Side-chain replacements in an antibody Fv against a Mesorhizobium cupin

The target is a cupin from an unclassified Mesorhizobium, possibly a single domain of the protein.

Target sequence: MKVPGNWRAPVHAHTADYRAVVIKGLWAHWQMDGDEATKVELPPGSYWTQKANEMHDDACLSEMECVILLINDTPYETYFQK

Starting Fv, with VH and VL each numbered sequentially: VH: QVQLQQSRAELARPGASVKMSCKASGYTDTDFAIQWVKQRPGQALEWIGYIDIDDGETKNNQKFKDKATLTADKSSSTAYMQLSSLTSDDSAVYYCARDRYIRGYWGQGTTLTVSS VL: DIVLTQSPAILSVTPGDSVSLSCRASQSIDMSLHWYQQRSHESPRLLITYGDELASGIPSRFSGNGSGTDFTLNINSVETEDFGMYFCQQKGNDPRTFGGGTKLEIK

Predicted complex (target, then binder):
Amino acid sequence: MKVPGNWRAPVHAHTADYRAVVIKGLWAHWQMDGDEATKVELPPGSYWTQKANEMHDDACLSEMECVILLINDTPYETYFQK
Amino acid sequence: QVQLQQSRAELARPGASVKMSCKASGYTDTDFAIQWVKQRPGQALEWIGYIDIDDGETKNNQKFKDKATLTADKSSSTAYMQLSSLTSDDSAVYYCARDRYIRGYWGQGTTLTVSS
Amino acid sequence: DIVLTQSPAILSVTPGDSVSLSCRASQSIDMSLHWYQQRSHESPRLLITYGDELASGIPSRFSGNGSGTDFTLNINSVETEDFGMYFCQQKGNDPRTFGGGTKLEIK
């Protein structure tokens, strides 16, 4: 997955679990039920897991585009907070 | 503390080329890219492109593909922009800039004057 | 290219007034909108990133809101150092583009 530099997604969730690794750029991934002060900068090599049906958000924090390797055992759909 | 220091003002003739620089200091990050922006008085700002200083990868505005060439020197942490085939429309202030999350850094600008 | 339309072009106010500046995109740019201030004879500085997050060192009287196509920069109780130009930039679509700017001037 490649996204533009200085980009932020709408708040969303997925219908299945996934795992991810940052390949290039500076990433951020955080839960909507958490404190925004826990938003952690994720440099290349960072790894995280995301459970199905939990609302979260993502951003590319670097000026350059971000490259994220997504790993999922089953296909999933993305849905947004209304 | 990140700082972006740009090269001095340039005076050039039509048809010439100029190369300006943007030296970065005070950073330890692995995600270092510099965007270049053109500002003419009374006109909208224009994005020229960006360059990753570490690997030299660029993203360029197609409008400037035959005008601006972006390069970098990793060892000196310096980005360069060369403007070719100069015309009076190239007279502007040129900025280098970098946003990293909530921290934004802009150089002081380099003024280019193209006159016959 | 994504066109960003800033309005108004000029906004004349008295210090202490509260104002809102608009930036509208010709198509959705998600949250990839950034606001910059440029005082006379200065370089731009980052005010708001991702539409609504306050940049480091920026006073809390500045705020941003919006998503998709309609974005607003709010200044609560304008101070004398706030007069100058305000630009929005979208970074979500290639090429990146700027709005035409709003001049905030003293009435």

Every structure and binding outcome here is a computed prediction, with no affinity measurement behind it.

1. VH Tyr101→Phe + VL Met31→Phe weakens the modelled interaction relative to the starting Fv, our baseline. In CDR-H3, Tyr101 hydrogen-bonds to target Lys39 and the Leu61 backbone; phenylalanine loses both bonds, though it packs against target Ala28, Trp30, Lys39 and Leu61. In CDR-L1, Phe31 keeps target Arg8 and adds Pro10. The VH Asp52 salt bridge to target Lys24 also disappears, so lost polar contacts may outweigh the added packing.

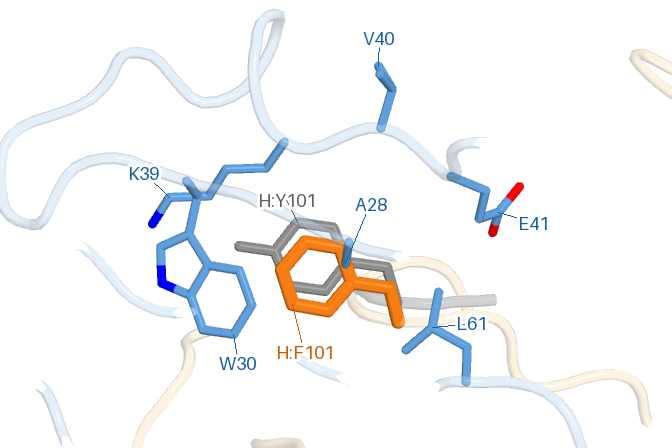
VH Tyr101→Phe near target Trp30, Lys39 and Leu61, with the old binder overlaid on the new pose: old side chain gray, new orange, target blue. Dashes in these pictures mark polar contacts in a single prediction; a bond that most other predictions lack is treated as absent in the text.

2. VH Asp31→Arg + VL Glu53→Gln makes the modelled interaction much weaker, leaving no reliable pose. Asp31 in CDR-H1 rests against target Leu26 and Ser62, while Glu53 in CDR-L2 forms salt bridges with target Arg8 and Lys39. Neutral glutamine cannot supply those bridges, although the charge reversal at VH 31 could also be responsible.

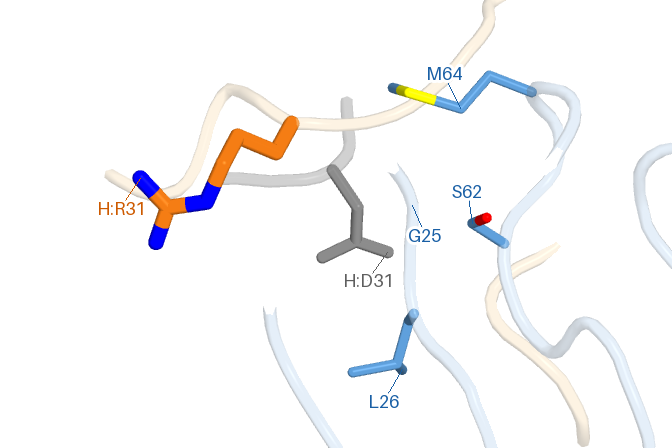
VH Asp31→Arg overlaid on the baseline pose, beside target Leu26 and Ser62.

3. With VH Ala33→Lys + VL Lys91→Asn, the modelled interaction weakens sharply and the docking becomes uncertain. Ala33 in CDR-H1 sits against target Glu63 and Met64, where lysine may not fit. Asparagine in CDR-L3 also removes the charge of Lys91, which pairs with target Glu63 while hydrogen-bonding to Asn6.

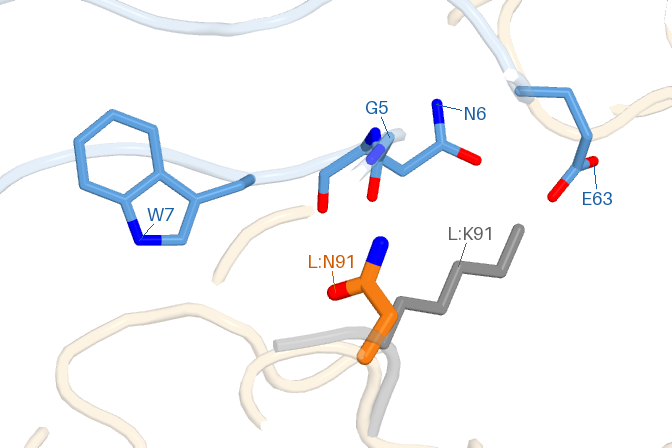
VL Lys91→Asn overlaid on the baseline pose, near target Asn6 and Glu63.

4. VH Asp52→Trp + VH Tyr101→Val gives a far weaker modelled interaction, with no dependable placement. Tryptophan puts a bulky neutral ring in CDR-H2, where Asp52 pairs with target Lys24 and touches Met64. Valine cannot reproduce tyrosine's hydrogen bond to target Lys39. Either could matter.

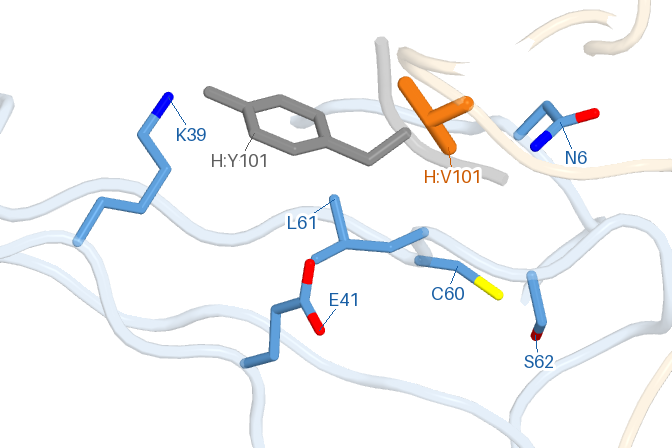
VH Tyr101→Val overlaid on the baseline pose, near target Lys39, Glu41 and Leu61.

5. For VH Tyr101→Arg + VL Lys91→Arg, the modelled interaction is much weaker and no convincing complex emerges. Arginine preserves the charge at VL 91, but its broader tip may not suit lysine's place by target Asn6 and Glu63. The simultaneous loss of the tyrosine prevents a firm attribution.

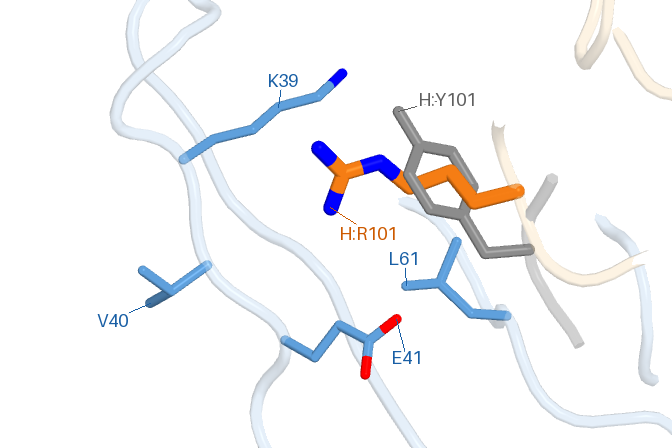
VH Tyr101→Arg with target Lys39, Glu41 and Leu61.

6. VH Phe32→Pro + VL Gly92→Thr leaves the modelled interaction about the same. In CDR-H1, proline loses phenylalanine's faint contact with target Met64. In CDR-L3, where glycine grazes target Pro4, threonine packs against Pro4 and Trp7 and hydrogen-bonds to the Asn6 backbone. Losses elsewhere, including the VH Tyr50 bond to the target Glu65 backbone, may offset this. The baseline stays.

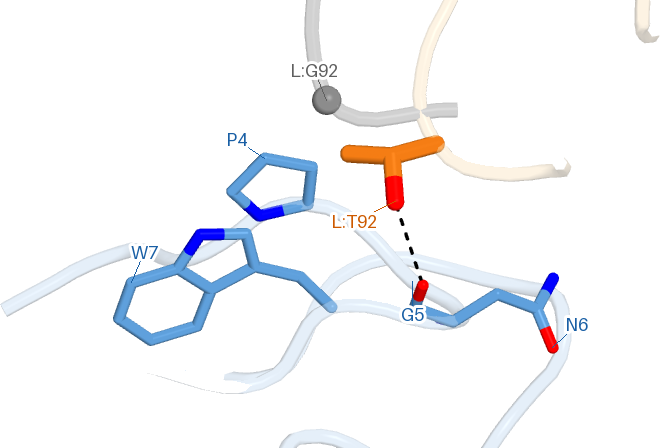
VL Gly92→Thr beside target Pro4, Asn6 and Trp7.

7. VH Arg100→Asn + VH Tyr101→Arg greatly weakens the modelled interaction, and the pose is unresolved. Arg100 in CDR-H3 lies against target Leu26 and forms a salt bridge with Glu41. Moving the positive charge one position along does not compensate in this mutant, and the contacts do not reveal why.

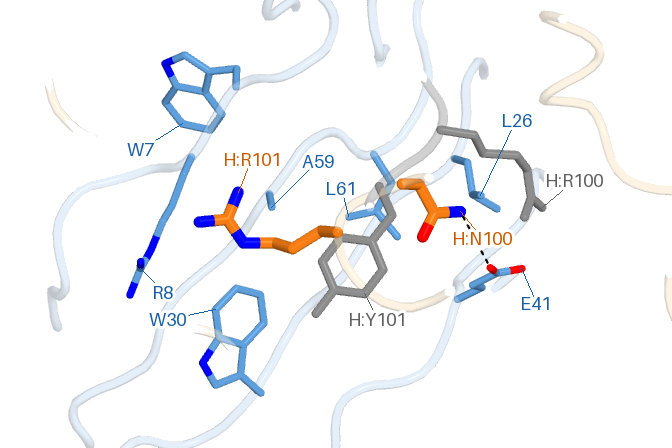
VH Arg100→Asn + VH Tyr101→Arg near target Leu26, Glu41 and Leu61.

8. After VH Asp31→Glu + VH Ala97→Gly, the modelled interaction is essentially unchanged. The longer acid keeps target Leu26, leaves Ser62 and reaches Gly25, Pro44 and Met64. Position 97, at the base of CDR-H3, only brushes target Glu63 with either residue. Wider contact brings no net gain, and neither replacement is kept.

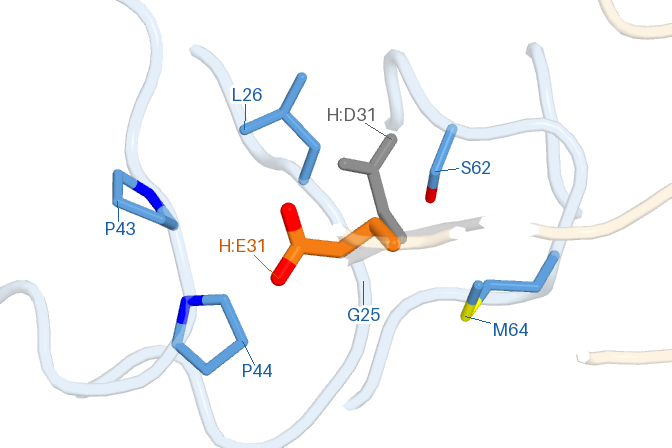
VH Asp31→Glu among target Gly25, Leu26, Pro44 and Met64.

9. VH Tyr50→Arg + VL Gly92→Lys produces a much weaker modelled interaction without a trustworthy pose. Tyr50 in CDR-H2 packs against target Met64 and hydrogen-bonds to the Glu65 backbone. VL 92 accepts threonine in mutant 6, but two long cations may crowd or repel the nearby VL Lys91 and Arg96.

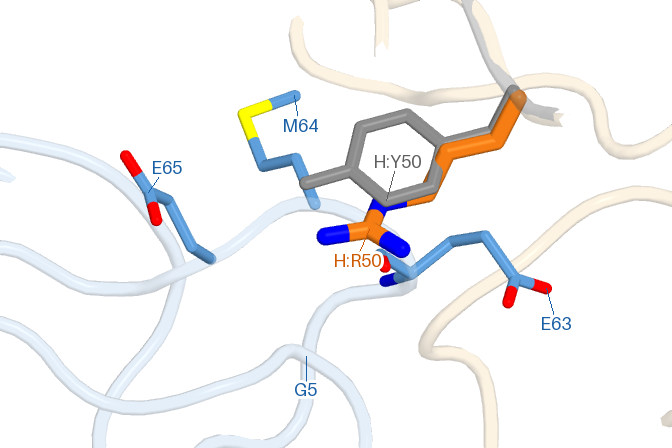
VH Tyr50→Arg overlaid on the baseline pose, near target Met64 and Glu65.

10. With VH Arg98→Asn + VL Ser32→Glu, the modelled interaction becomes far weaker and the Fv has no clear placement. Arg98 in CDR-H3 scarcely reaches target Glu63, though its charge could still help. Ser32 in CDR-L1 lies against target Trp7, perhaps a poor spot for a larger, charged side chain.

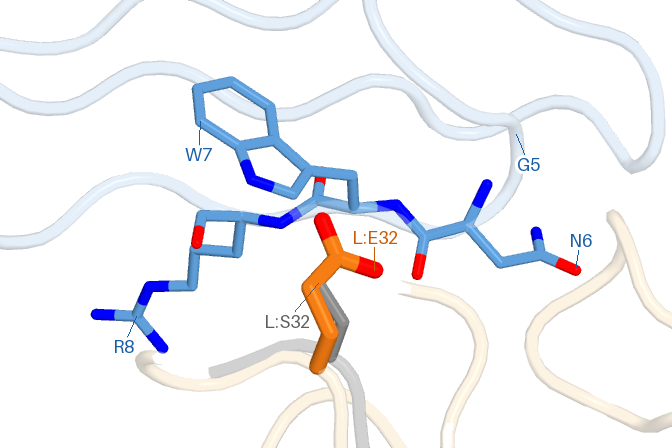
VL Ser32→Glu overlaid on the baseline pose, beside target Trp7 and Arg8.

11. VH Arg98→Asp + VL Tyr50→Leu weakens the modelled interaction heavily, leaving the binding mode uncertain. Tyr50 in CDR-L2 packs against target Asn6, Trp7, Arg8 and Leu61 and hydrogen-bonds to the Cys60 backbone. Leucine lacks both its ring and its hydroxyl, while aspartate at VH 98 may repel target Glu63.

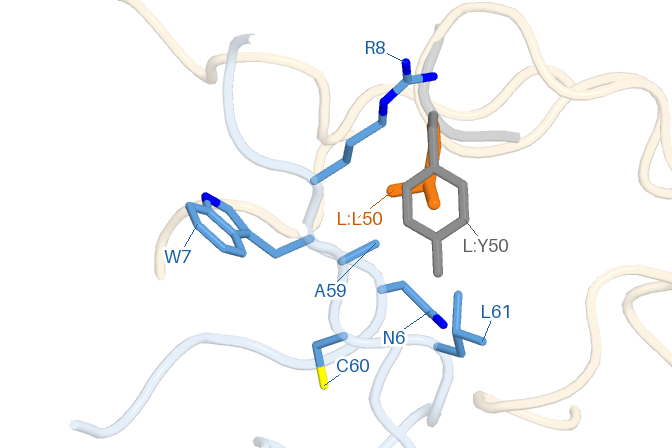
VL Tyr50→Leu overlaid on the baseline pose, among target Asn6, Trp7, Arg8 and Leu61.

12. VH Asp99→Asn + VH Tyr101→Arg makes the modelled interaction stronger, and this mutant becomes the baseline. In CDR-H3, Asn99 preserves the backbone hydrogen bonds to target Asn6 and Glu63 while removing a negative charge beside Glu63. Arg101 keeps the backbone pairing with target Leu61 and trades the Lys39 hydrogen bond for a Glu41 salt bridge. Since Arg101 also occurs in mutants 5 and 7, its value seems to depend on the accompanying replacement.

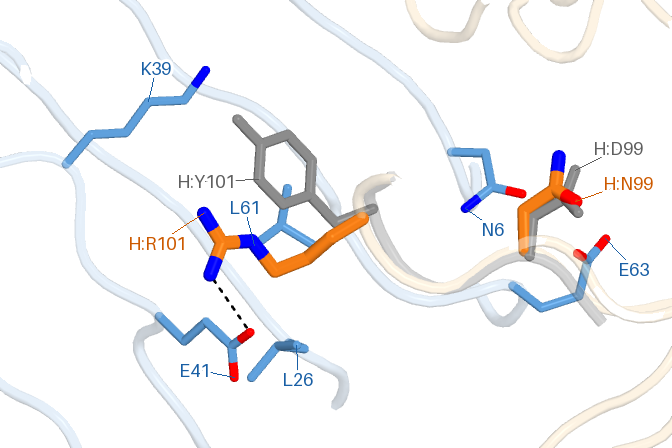
VH Asp99→Asn + VH Tyr101→Arg with target Asn6, Glu41, Leu61 and Glu63.

13. VH Phe32→Leu + VH Asp52→Asn barely shifts the modelled interaction, so the baseline holds. Leu32 loses the marginal contact with target Met64. Asn52 still touches Met64 but gives up the target Lys24 salt bridge, perhaps tolerably because VH Asp55 and Glu57 also pair with that lysine.

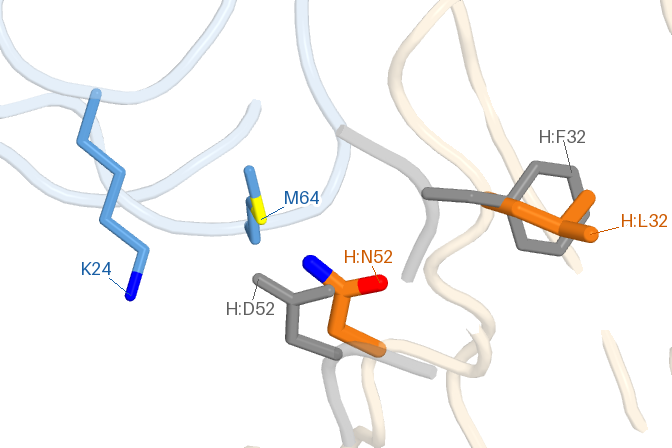
VH Phe32→Leu + VH Asp52→Asn near target Lys24 and Met64.

14. For VH Ile34→Gln + VH Tyr50→Lys, the modelled interaction stays roughly level, and neither replacement is carried forward. Position 34 in CDR-H1 has no stable target contact before or after. Lys50 still packs against target Met64 and bonds to the backbone of Glu63 instead of Glu65. A cation is thus acceptable here, so its charge alone probably does not explain mutant 9.

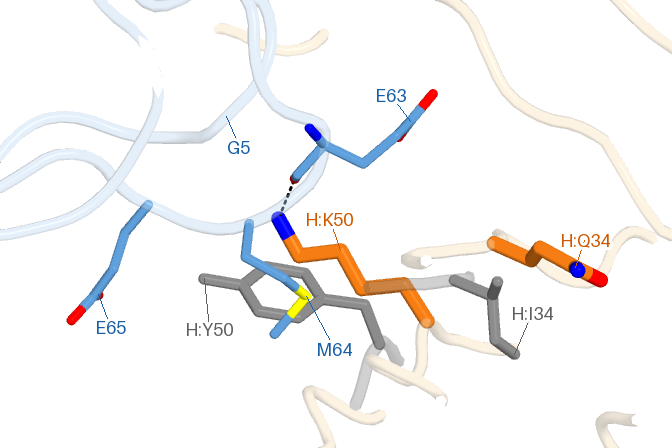
VH Ile34→Gln + VH Tyr50→Lys with target Glu63, Met64 and Glu65.

15. VH Asp31→Leu + VH Asp52→Trp leaves the modelled interaction far weaker, with no credible pose. Both aspartates touch target Met64 in this baseline, and Asp52 also pairs with Lys24. Given that asparagine is tolerated at VH 52, tryptophan's bulk is a likelier problem than the lost charge, though Leu31 may contribute.

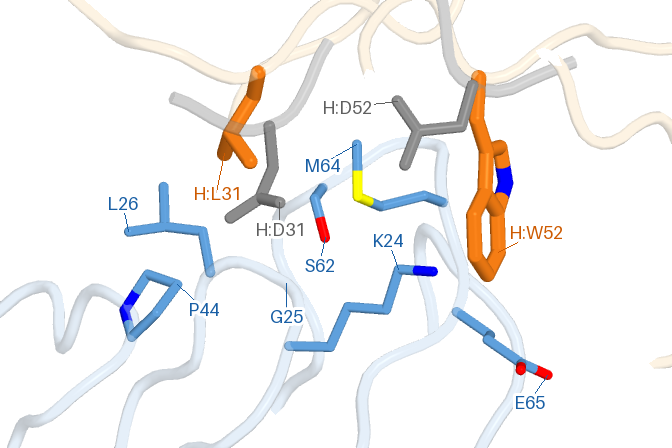
VH Asp31→Leu + VH Asp52→Trp near target Lys24, Leu26 and Met64.

16. VH Arg100→Leu + VL Met31→Phe strengthens the modelled interaction, and both replacements join the baseline. Leu100 leaves target Leu26 and Glu41 for Ser62, while VH Arg101 still supplies a bridge to Glu41. Phe31 retains methionine's packing and backbone bond with target Arg8 and extends over Ala9 and Pro10. VH Asp31 also gains a bond to the target Glu63 backbone. Phe31 appears in the weaker mutant 1 too, so it cannot take sole credit.

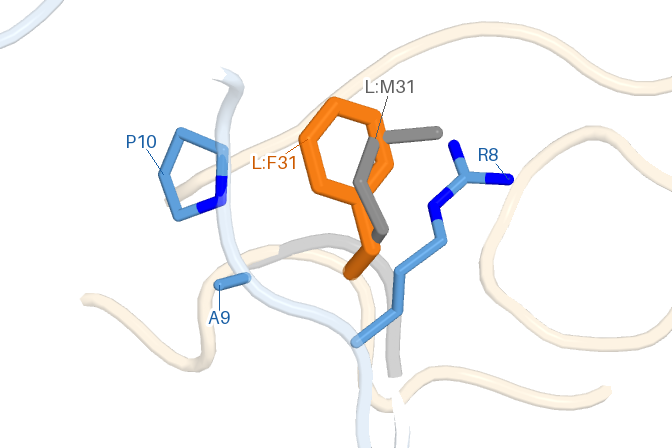
VL Met31→Phe against target Arg8, Ala9 and Pro10.

17. With VH Asp31→Tyr + VH Arg101→Phe, the modelled interaction gets much weaker, and the baseline stands. Tyr31 packs against target Leu26 and Pro44 but loses aspartate's bonds to the Glu63 and Met64 backbone. Phe101 keeps target Leu61 and contacts Asn6, Trp7 and Arg8, abandoning Glu41. Although VH Arg103 picks up that salt bridge, aromatic packing appears a poor substitute for the original polar contacts.

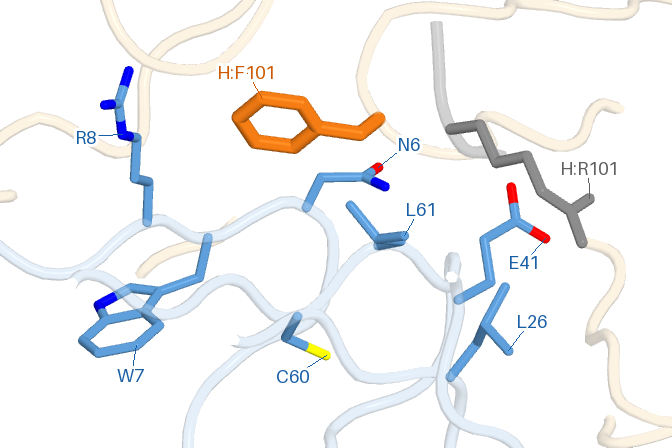
VH Arg101→Phe among target Asn6, Trp7, Arg8, Glu41 and Leu61.

The best design is mutant 16, carrying VH Asp99→Asn + VH Arg100→Leu + VH Tyr101→Arg + VL Met31→Phe. Its modelled interaction is far stronger than the starting Fv's, and its interface is predicted with moderate confidence.

Final sequence: VH: QVQLQQSRAELARPGASVKMSCKASGYTDTDFAIQWVKQRPGQALEWIGYIDIDDGETKNNQKFKDKATLTADKSSSTAYMQLSSLTSDDSAVYYCARNLRIRGYWGQGTTLTVSS VL: DIVLTQSPAILSVTPGDSVSLSCRASQSIDFSLHWYQQRSHESPRLLITYGDELASGIPSRFSGNGSGTDFTLNINSVETEDFGMYFCQQKGNDPRTFGGGTKLEIK

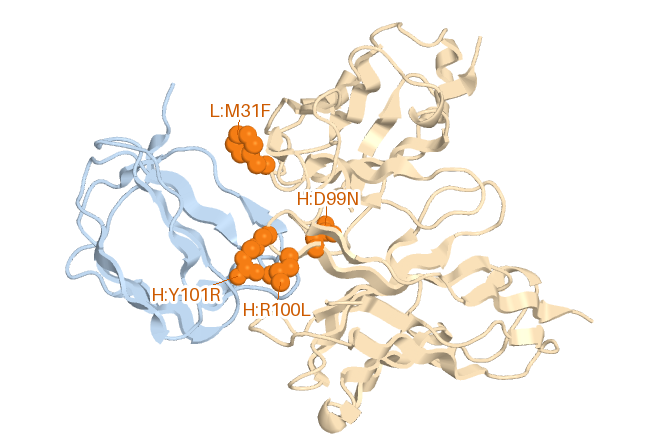
The final complex, with the target pale blue, the Fv pale orange and side chains differing from the start as orange spheres.

Because replacements come in pairs, each preference below is an inference. Around target Glu63, the predictions favor the cations VL Lys91 and Arg96, a small VH Ala33, and neutral VH Asn99 with its backbone bonds. Target Glu41 and Leu61 suit VH Arg101, beside a hydrophobic Leu100.

Along target Asn6 to Pro10, they favor aromatic VL Tyr50 and Phe31 and a small VL Ser32. The target's cations call for acids: VL Asp52 and Glu53 for Arg8, Glu53 again for Lys39, and VH Asp52, Asp55 and Glu57 for Lys24, although VH Asp52 can become asparagine. VH 31 is best left acidic.

The predictions discourage bulk at VH 33 and 52, an acid beside target Glu63, removing the positive charge at VH 98, and exchanging polar contacts at VH 31 or 101 for hydrophobic packing alone.